Side-chain edits in a nanobody modelled against Immunity protein 7

The starting design was a 121-residue nanobody (VHH) that sat across two helical segments and a strand of its target, Immunity protein 7 of a polymorphic toxin system from Actinomycetes. All structures and binding outcomes described here were computed, not measured.

Target sequence, possibly one domain of the protein: MFEYHGWVTVQHSASDESDAQLEGAYRAAEDIVRSLMSGRGLADIRIVNGVAQVHLAGFLNRRGCEGEEVIDSFCGIGTVAPGSYGMMYIRDDEDRSGLGNEFQVLVMRQGVTAVVRDTHLSPCIPMIEDDF

Starting nanobody: EVQLVESGGGVVQPGGSLRLSCAASGFTISDYGMSWVRQAPGKGPEWVSWIKKKSDKTFYADSVKGRFTISRDNSKNTLYLQMNSLRPEDTALYYCARDKIIYEGEPSVYSSQGTLVTVSS

Predicted starting complex, target first:
Amino acid sequence: MFEYHGWVTVQHSASDESDAQLEGAYRAAEDIVRSLMSGRGLADIRIVNGVAQVHLAGFLNRRGCEGEEVIDSFCGIGTVAPGSYGMMYIRDDEDRSGLGNEFQVLVMRQGVTAVVRDTHLSPCIPMIEDDF
Amino acid sequence: EVQLVESGGGVVQPGGSLRLSCAASGFTISDYGMSWVRQAPGKGPEWVSWIKKKSDKTFYADSVKGRFTISRDNSKNTLYLQMNSLRPEDTALYYCARDKIIYEGEPSVYSSQGTLVTVSS
Repeated sequence: MFEYHGWVTVQHSASDESDAQLEGAYRAAEDIVRSLMSGRGLADIRIVNGVAQVHLAGFLNRRGCEGEEVIDSFCGIGTVAPGSYGMMYIRDDEDRSGLGNEFQVLVMRQGVTAVVRDTHLSPCIPMIEDDF
Repeated sequence: EVQLVESGGGVVQPGGSLRLSCAASGFTISDYGMSWVRQAPGKGPEWVSWIKKKSDKTFYADSVKGRFTISRDNSKNTLYLQMNSLRPEDTALYYCARDKIIYEGEPSVYSSQGTLVTVSS
């Protein structure tokens, strides 16, 4: 099982940006999101109240090529639209480093993505140790 | 160590062409999304083009669509930018970048020198 839930607010700049710069950032992000629309998950971009929003979500049997492409595309939105921020929770129950019962969080700030461990939803399966 | 070395810049007349190269070492170029970024004199960085890892799907800023082509040669571990129909506003320092995903404790910066493109009549 590979699951992901994320969003991005698409911006050219974290502070001031022109309408033309924002439109350019939106179009670049839109091209990336459209490249994901042939997959099995949700990939959507739209303008809500003047704000460009990306939404990504899915449940895949395995991370595989599709799961790697989703992660790559999330990071790529930050590259093409360097004022963007957002986050994506991911869980891979077949994680090779033993994190199969943990969420990892991709955190995007000013177009740069960092991976952090989640402290709110992990562990996904409670572990109870019996003393007796 | 990750290293990116750009080359192929120069002075050209409007309407001319140049091909930029970015030689990568310390990682396999096909395992990462790669991009070209440019910085014109007195301006902030501007994203130019991006190529997805493995799939070779390409993306371009509107200002360069139809004129520029990003590609890579995995046997040479090298990224390219073919620039056609160059305009004075394309004058900038061009540099390549590897997609950044920062793991806890990992450095967030990869240095590059860039290659200067000057388009003047």

Residues were numbered sequentially along each chain, without an antibody numbering scheme. The binder's Trp47, Trp50 and Phe59 lay against the helices, while its Lys52, Lys53, Asp62 and Lys65 formed salt bridges with target Glu69, Glu68, Arg27 and Asp31, respectively. Binder Ile101, Ile102 and Tyr103 ran alongside the target strand from Val112 to Val115. Each step edited the parent sequence, meaning the best design up to that point, and was compared with it.

Step 1. K53N/K100Y gave a poorer predicted binder. In the parent sequence, Lys53 paired with target Glu68 and leaned on Asp72, whereas Lys100 only grazed target Thr113. The edited nanobody could not be placed reliably, so neither edit could be singled out as the cause.

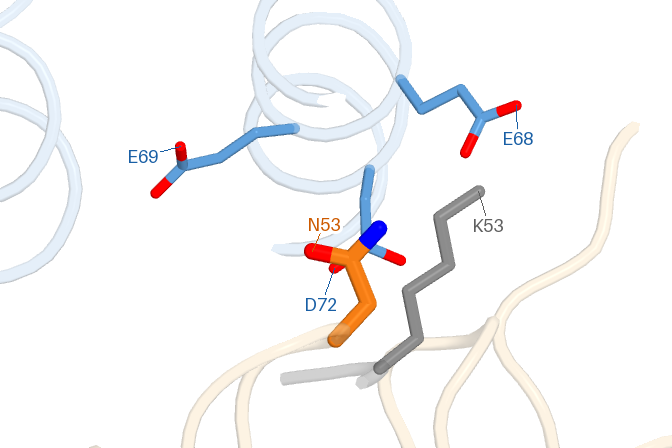
K53N is shown beside target Glu68, Glu69 and Asp72, with the old side chain gray, the new one orange and target residues blue. Only one of the repeated predictions is pictured each time, with dashes for its possible hydrogen bonds; a bond that most other predictions lack is treated as absent in the text.

Step 2. I102E left the prediction essentially unchanged. Like isoleucine, glutamate rested against target Val112 and Ala114 and made backbone hydrogen bonds with Thr113 and Val115, although binder Ile101 lost contact with target Val115. Pairing between main chains requires no particular side chain, which may explain the tolerance.

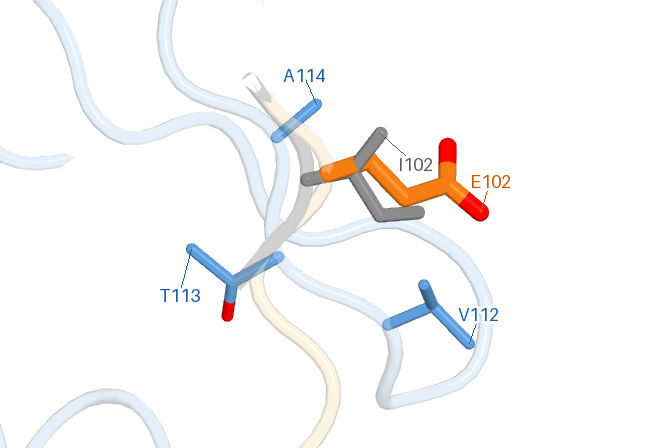
I102E is shown with target Val112, Thr113 and Ala114.

Step 3. Y103I was neither favored nor disfavored by the calculation. Tyrosine had lain against target Val115, while isoleucine found no lasting partner, suggesting that this contact contributed little.

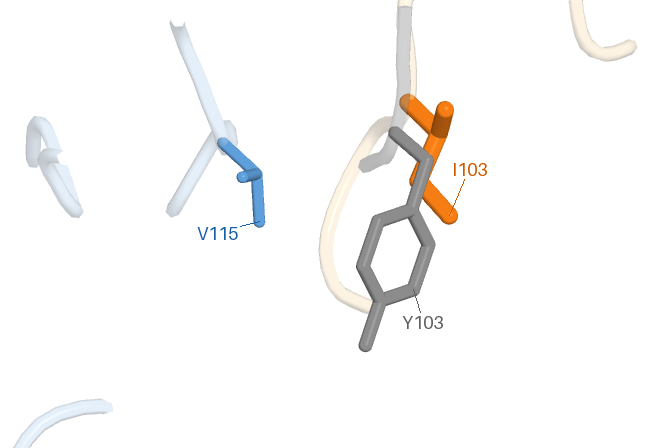
Y103I is shown with target Val115.

Step 4. With K52R the modelled interface improved, and the edit was carried forward. Lysine had formed a salt bridge with target Glu69 and hydrogen bonds with target Ser35 and Ser73. Arginine instead rested against Glu69 and Asp72, so packing may have mattered more here than those polar bonds.

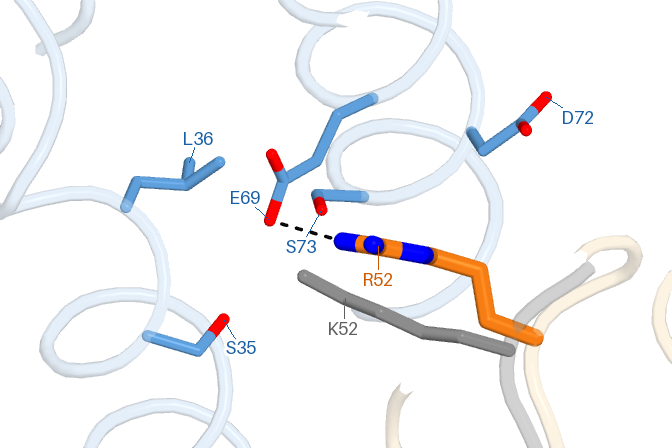
K52R is shown among target Ser35, Leu36, Glu69, Asp72 and Ser73.

Step 5. The predicted effect of K53H/D99Q was neutral. Binder His53 kept the contact with target Asp72 and added a hydrogen bond to it. Binder Gln99 lay against target Cys75, giving up the aspartate's hydrogen bond to Thr79. The two changes may have offset each other or may both have been minor.

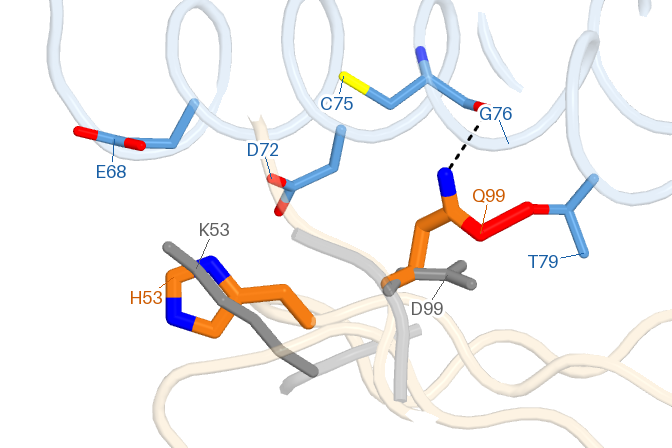
K53H/D99Q is shown with target Glu68, Asp72, Cys75, Gly76 and Thr79.

Step 6. R52I produced a better predicted binder, which became the parent sequence. Isoleucine contacted target Glu69 and Asp72 as arginine had, and binder Ile101 gained a contact with target Thr113. Despite its acidic neighbors, position 52 apparently needed no positive charge; a compact aliphatic group may have fitted better against the carbon portions of their side chains.

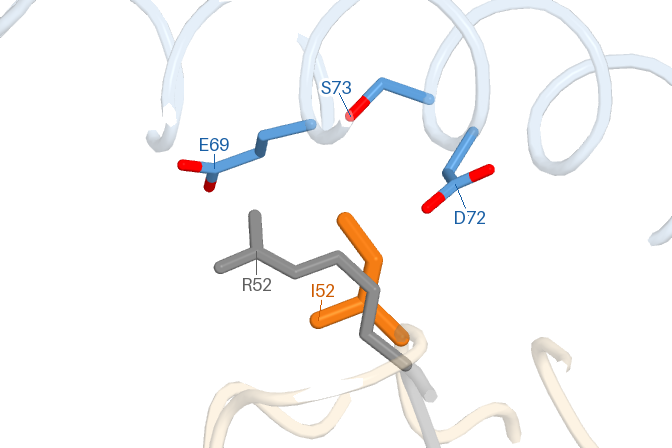
R52I is shown beside target Glu69, Asp72 and Ser73.

Step 7. S55T made no appreciable difference to the prediction. Serine had no persistent contact with the target, and threonine, one methyl group larger, merely brushed target Glu69.

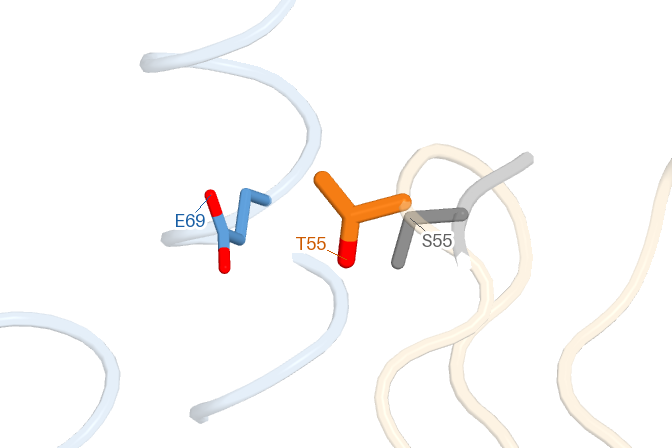
S55T is shown near target Glu69.

Step 8. K53V/F59I was disfavored by the calculation. Binder Lys53 had by then formed a salt bridge with target Asp72. Valine lost it, but contacted Glu68, Glu69 and Asp72 and hydrogen-bonded to Asp72 through its backbone. Binder Ile59 kept the phenylalanine's contacts with target Asp31 and Ile32, but not Ser35. Elsewhere, binder Gly33 gained a backbone hydrogen bond to target Asp72, binder Trp50 reached target Ser73, and binder Asp99 came close to the like-charged Asp72. That repulsion or the missing ring may have outweighed the gains, but the edits were not separated.

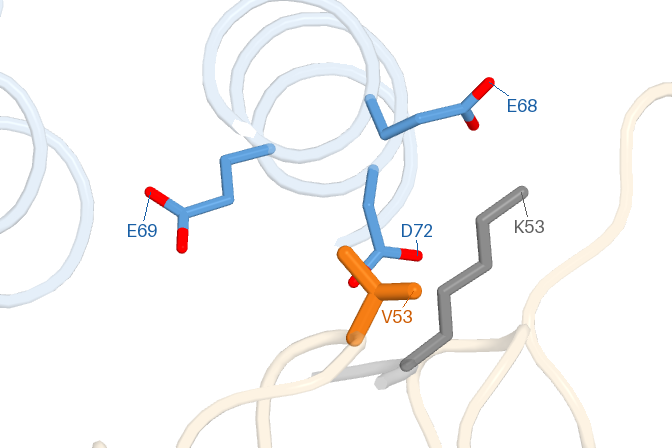
K53V is shown with target Glu68, Glu69 and Asp72.

Step 9. With K57L the modelled interface deteriorated sharply. Lysine had hydrogen-bonded to the backbone of target Ser35 and lain against Glu69 in a salt bridge. Leucine, unable to form either bond, held no stable contact, and binder Ile101 parted from target Thr113. Losing the lysine's charged tip was the likely cause.

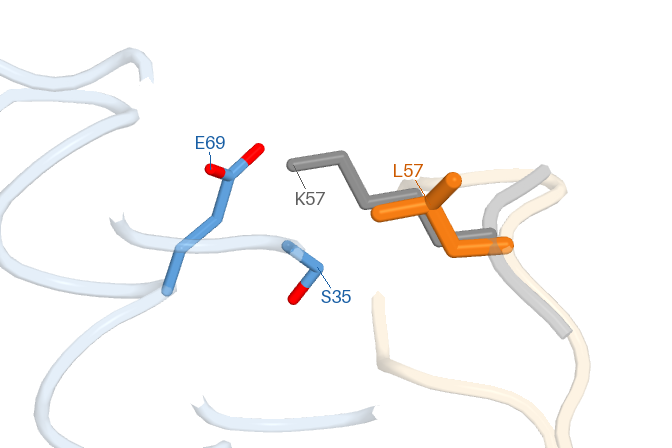
K57L is shown with target Ser35 and Glu69.

Step 10. K53N alone gave a comparable predicted binder. Asparagine stayed against target Asp72, with a hydrogen bond replacing the salt bridge, but no longer reached Glu68. Binder Ile101 again parted from target Thr113, this time without evident cost. The result hinted that K100Y had contributed to the loss in step 1, although the parent sequence had since changed.

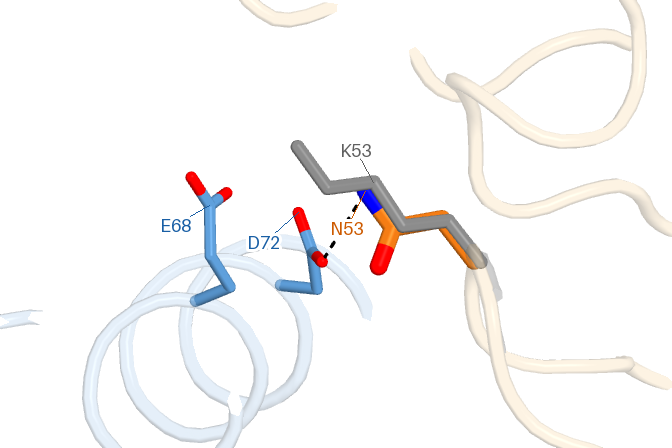
K53N is shown beside target Glu68 and Asp72.

Step 11. Y103A had little predicted effect. Removing the ring ended its contact with target Val115, and binder Ile102 lost contact with target Val112. As in step 3, the tyrosine appeared dispensable.

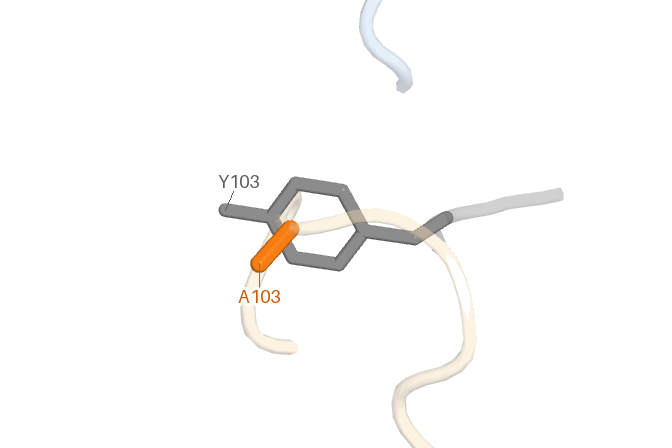
Y103A is shown with the old binder laid onto the new pose and no target residue near enough to draw.

Step 12. K54Y/F59N gave a far poorer predicted binder. Binder Lys54 had lacked a regular partner, whereas Phe59 had covered target Asp31, Ile32 and Ser35. No dependable binding geometry emerged for the variant. Loss of the aromatic ring was a plausible cause, consistent with step 8, but an effect of K54Y could not be excluded.

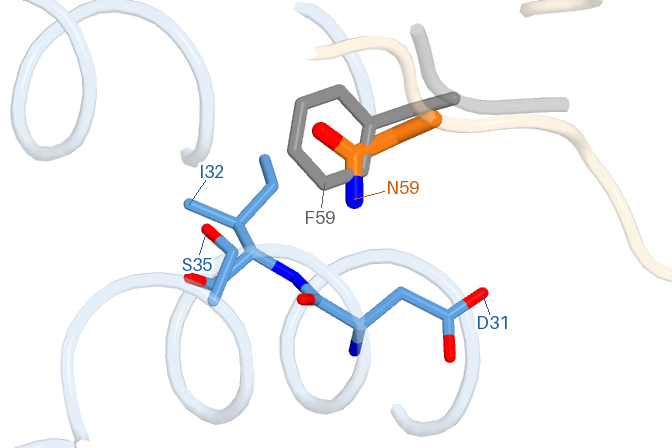
F59N is shown with target Asp31, Ile32 and Ser35.

Step 13. K53A/K54R was favored by the calculation, and both edits entered the parent sequence. Binder Ala53 only grazed target Asp72, giving up the lysine's salt bridge to it and contact with Glu68. Binder Arg54, unlike the lysine it replaced, formed salt bridges with both acids. Its broad guanidinium group may have served this pair better, although neither edit was tested alone. The gain came despite binder Ile101 losing its contacts with target Thr113 and Val115.

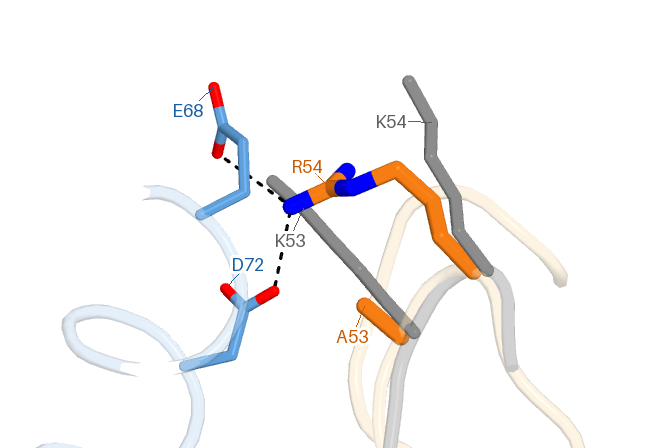
K53A/K54R is shown with target Glu68 and Asp72.

Step 14. Y103F left the modelled interface about as good as before. Phenylalanine rested on target Val115 just as tyrosine had, implying little role for the hydroxyl group.

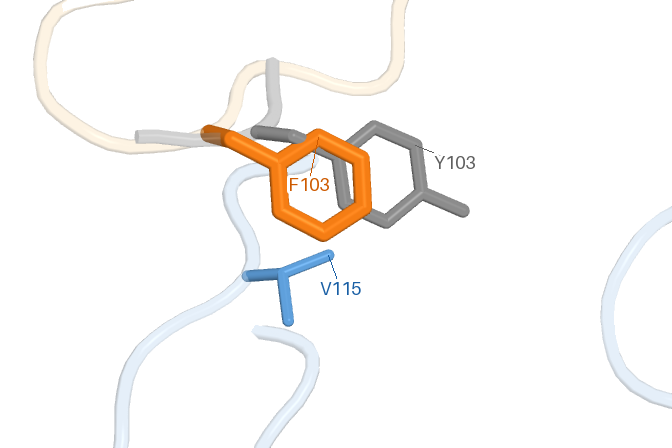
Y103F is shown beside target Val115.

Step 15. The predicted effect of S35F/Y103E was negative. The binder's Ser35 had scarcely reached target Thr79; phenylalanine pressed against it, and binder Asp99 lost its hydrogen bond to that threonine. Binder Glu103 kept only a marginal contact with target Val115, while binder Ile52 and Lys57 gained packing against target Glu69. Because position 103 had tolerated other residues, crowding near Thr79 seemed the likelier cause, though the new negative charge might also have contributed.

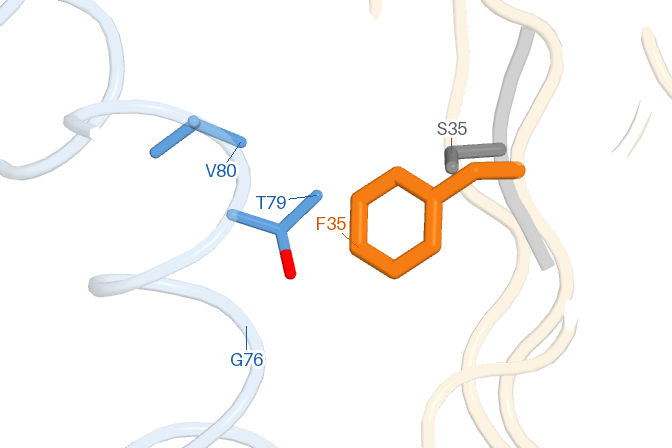
The binder edit S35F is shown with target Gly76, Thr79 and Val80.

Step 16. I102Y was neutral in the calculation. Tyrosine kept the contact with target Val112 but not Ala114, and binder Lys100 gained a contact with Val112. The backbone hydrogen bonds to target Thr113 and Val115 persisted, again suggesting that strand pairing mattered more than the side chain.

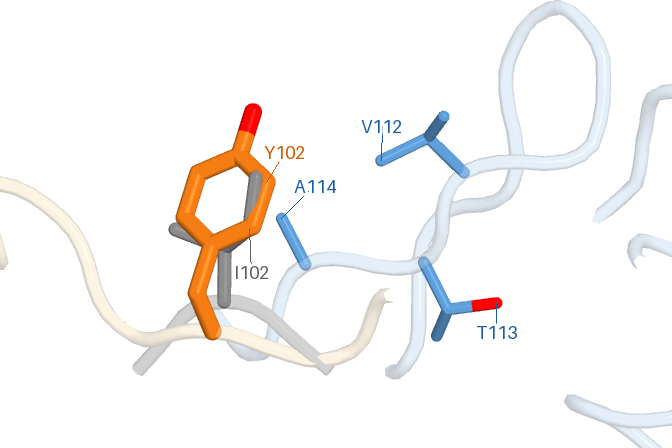
I102Y is shown alongside target Val112, Thr113 and Ala114.

Step 17. R54K/K100R yielded a similar predicted binder, and the parent sequence was retained. Binder Lys54 kept the salt bridge with target Glu68 but not Asp72. Binder Arg100 lost the lysine's backbone hydrogen bond with target Thr113 and only skimmed Cys75, Val112 and Thr113. The contacts did not explain why these losses were tolerated.

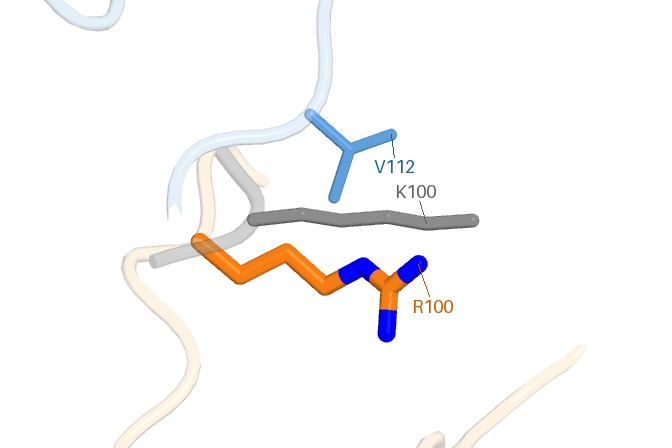
K100R is shown near target Val112.

The best design overall came from step 13. It carried K52I/K53A/K54R relative to the start, was a far better predicted binder and had a confidently modelled interface.

Final nanobody: EVQLVESGGGVVQPGGSLRLSCAASGFTISDYGMSWVRQAPGKGPEWVSWIIARSDKTFYADSVKGRFTISRDNSKNTLYLQMNSLRPEDTALYYCARDKIIYEGEPSVYSSQGTLVTVSS

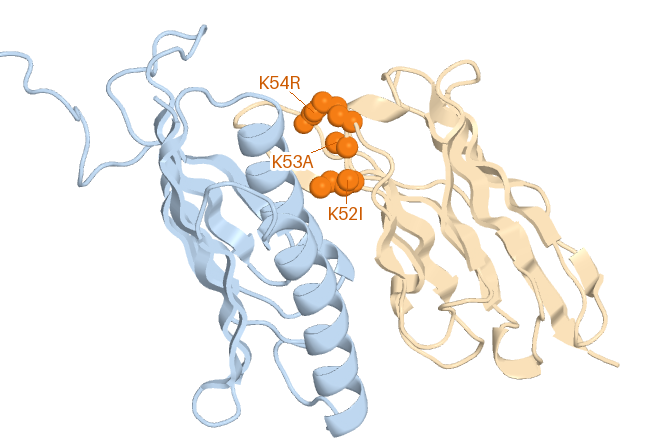
The whole final complex is shown with the target pale blue, the binder pale orange and the side chains that differ from the start as orange spheres.

Taken together, the predictions favored a binder that covered the target's helices with nonpolar side chains and met nearby acids with well-placed positive charges. The clearest evidence came from single edits: at binder position 52, isoleucine was preferred to arginine and arginine to lysine, while at 57, lysine, reaching target Glu69 and the Ser35 backbone, was strongly preferred to leucine. Binder Ala53 with Arg54 was favored opposite target Glu68 and Asp72, although lysine at 54 was tolerated alongside K100R. An aromatic ring at binder position 59 probably mattered, but it was replaced only in double edits.

Binder Trp47 on target Ala28 and Val80, binder Trp50 on target Ile32, Asp72 and Gly76, binder Ile101 on target Cys75, and the salt bridges of binder Asp62 and Lys65 also formed part of the interface, though none was varied. Along the target strand, the models retained backbone pairing through binder position 102 and accepted varied side chains at 102 and 103. The predictions argued against removing the charged group at binder position 57 and, less certainly, against losing the ring at 59 or introducing bulky aromatic residues at binder positions 35 and 100.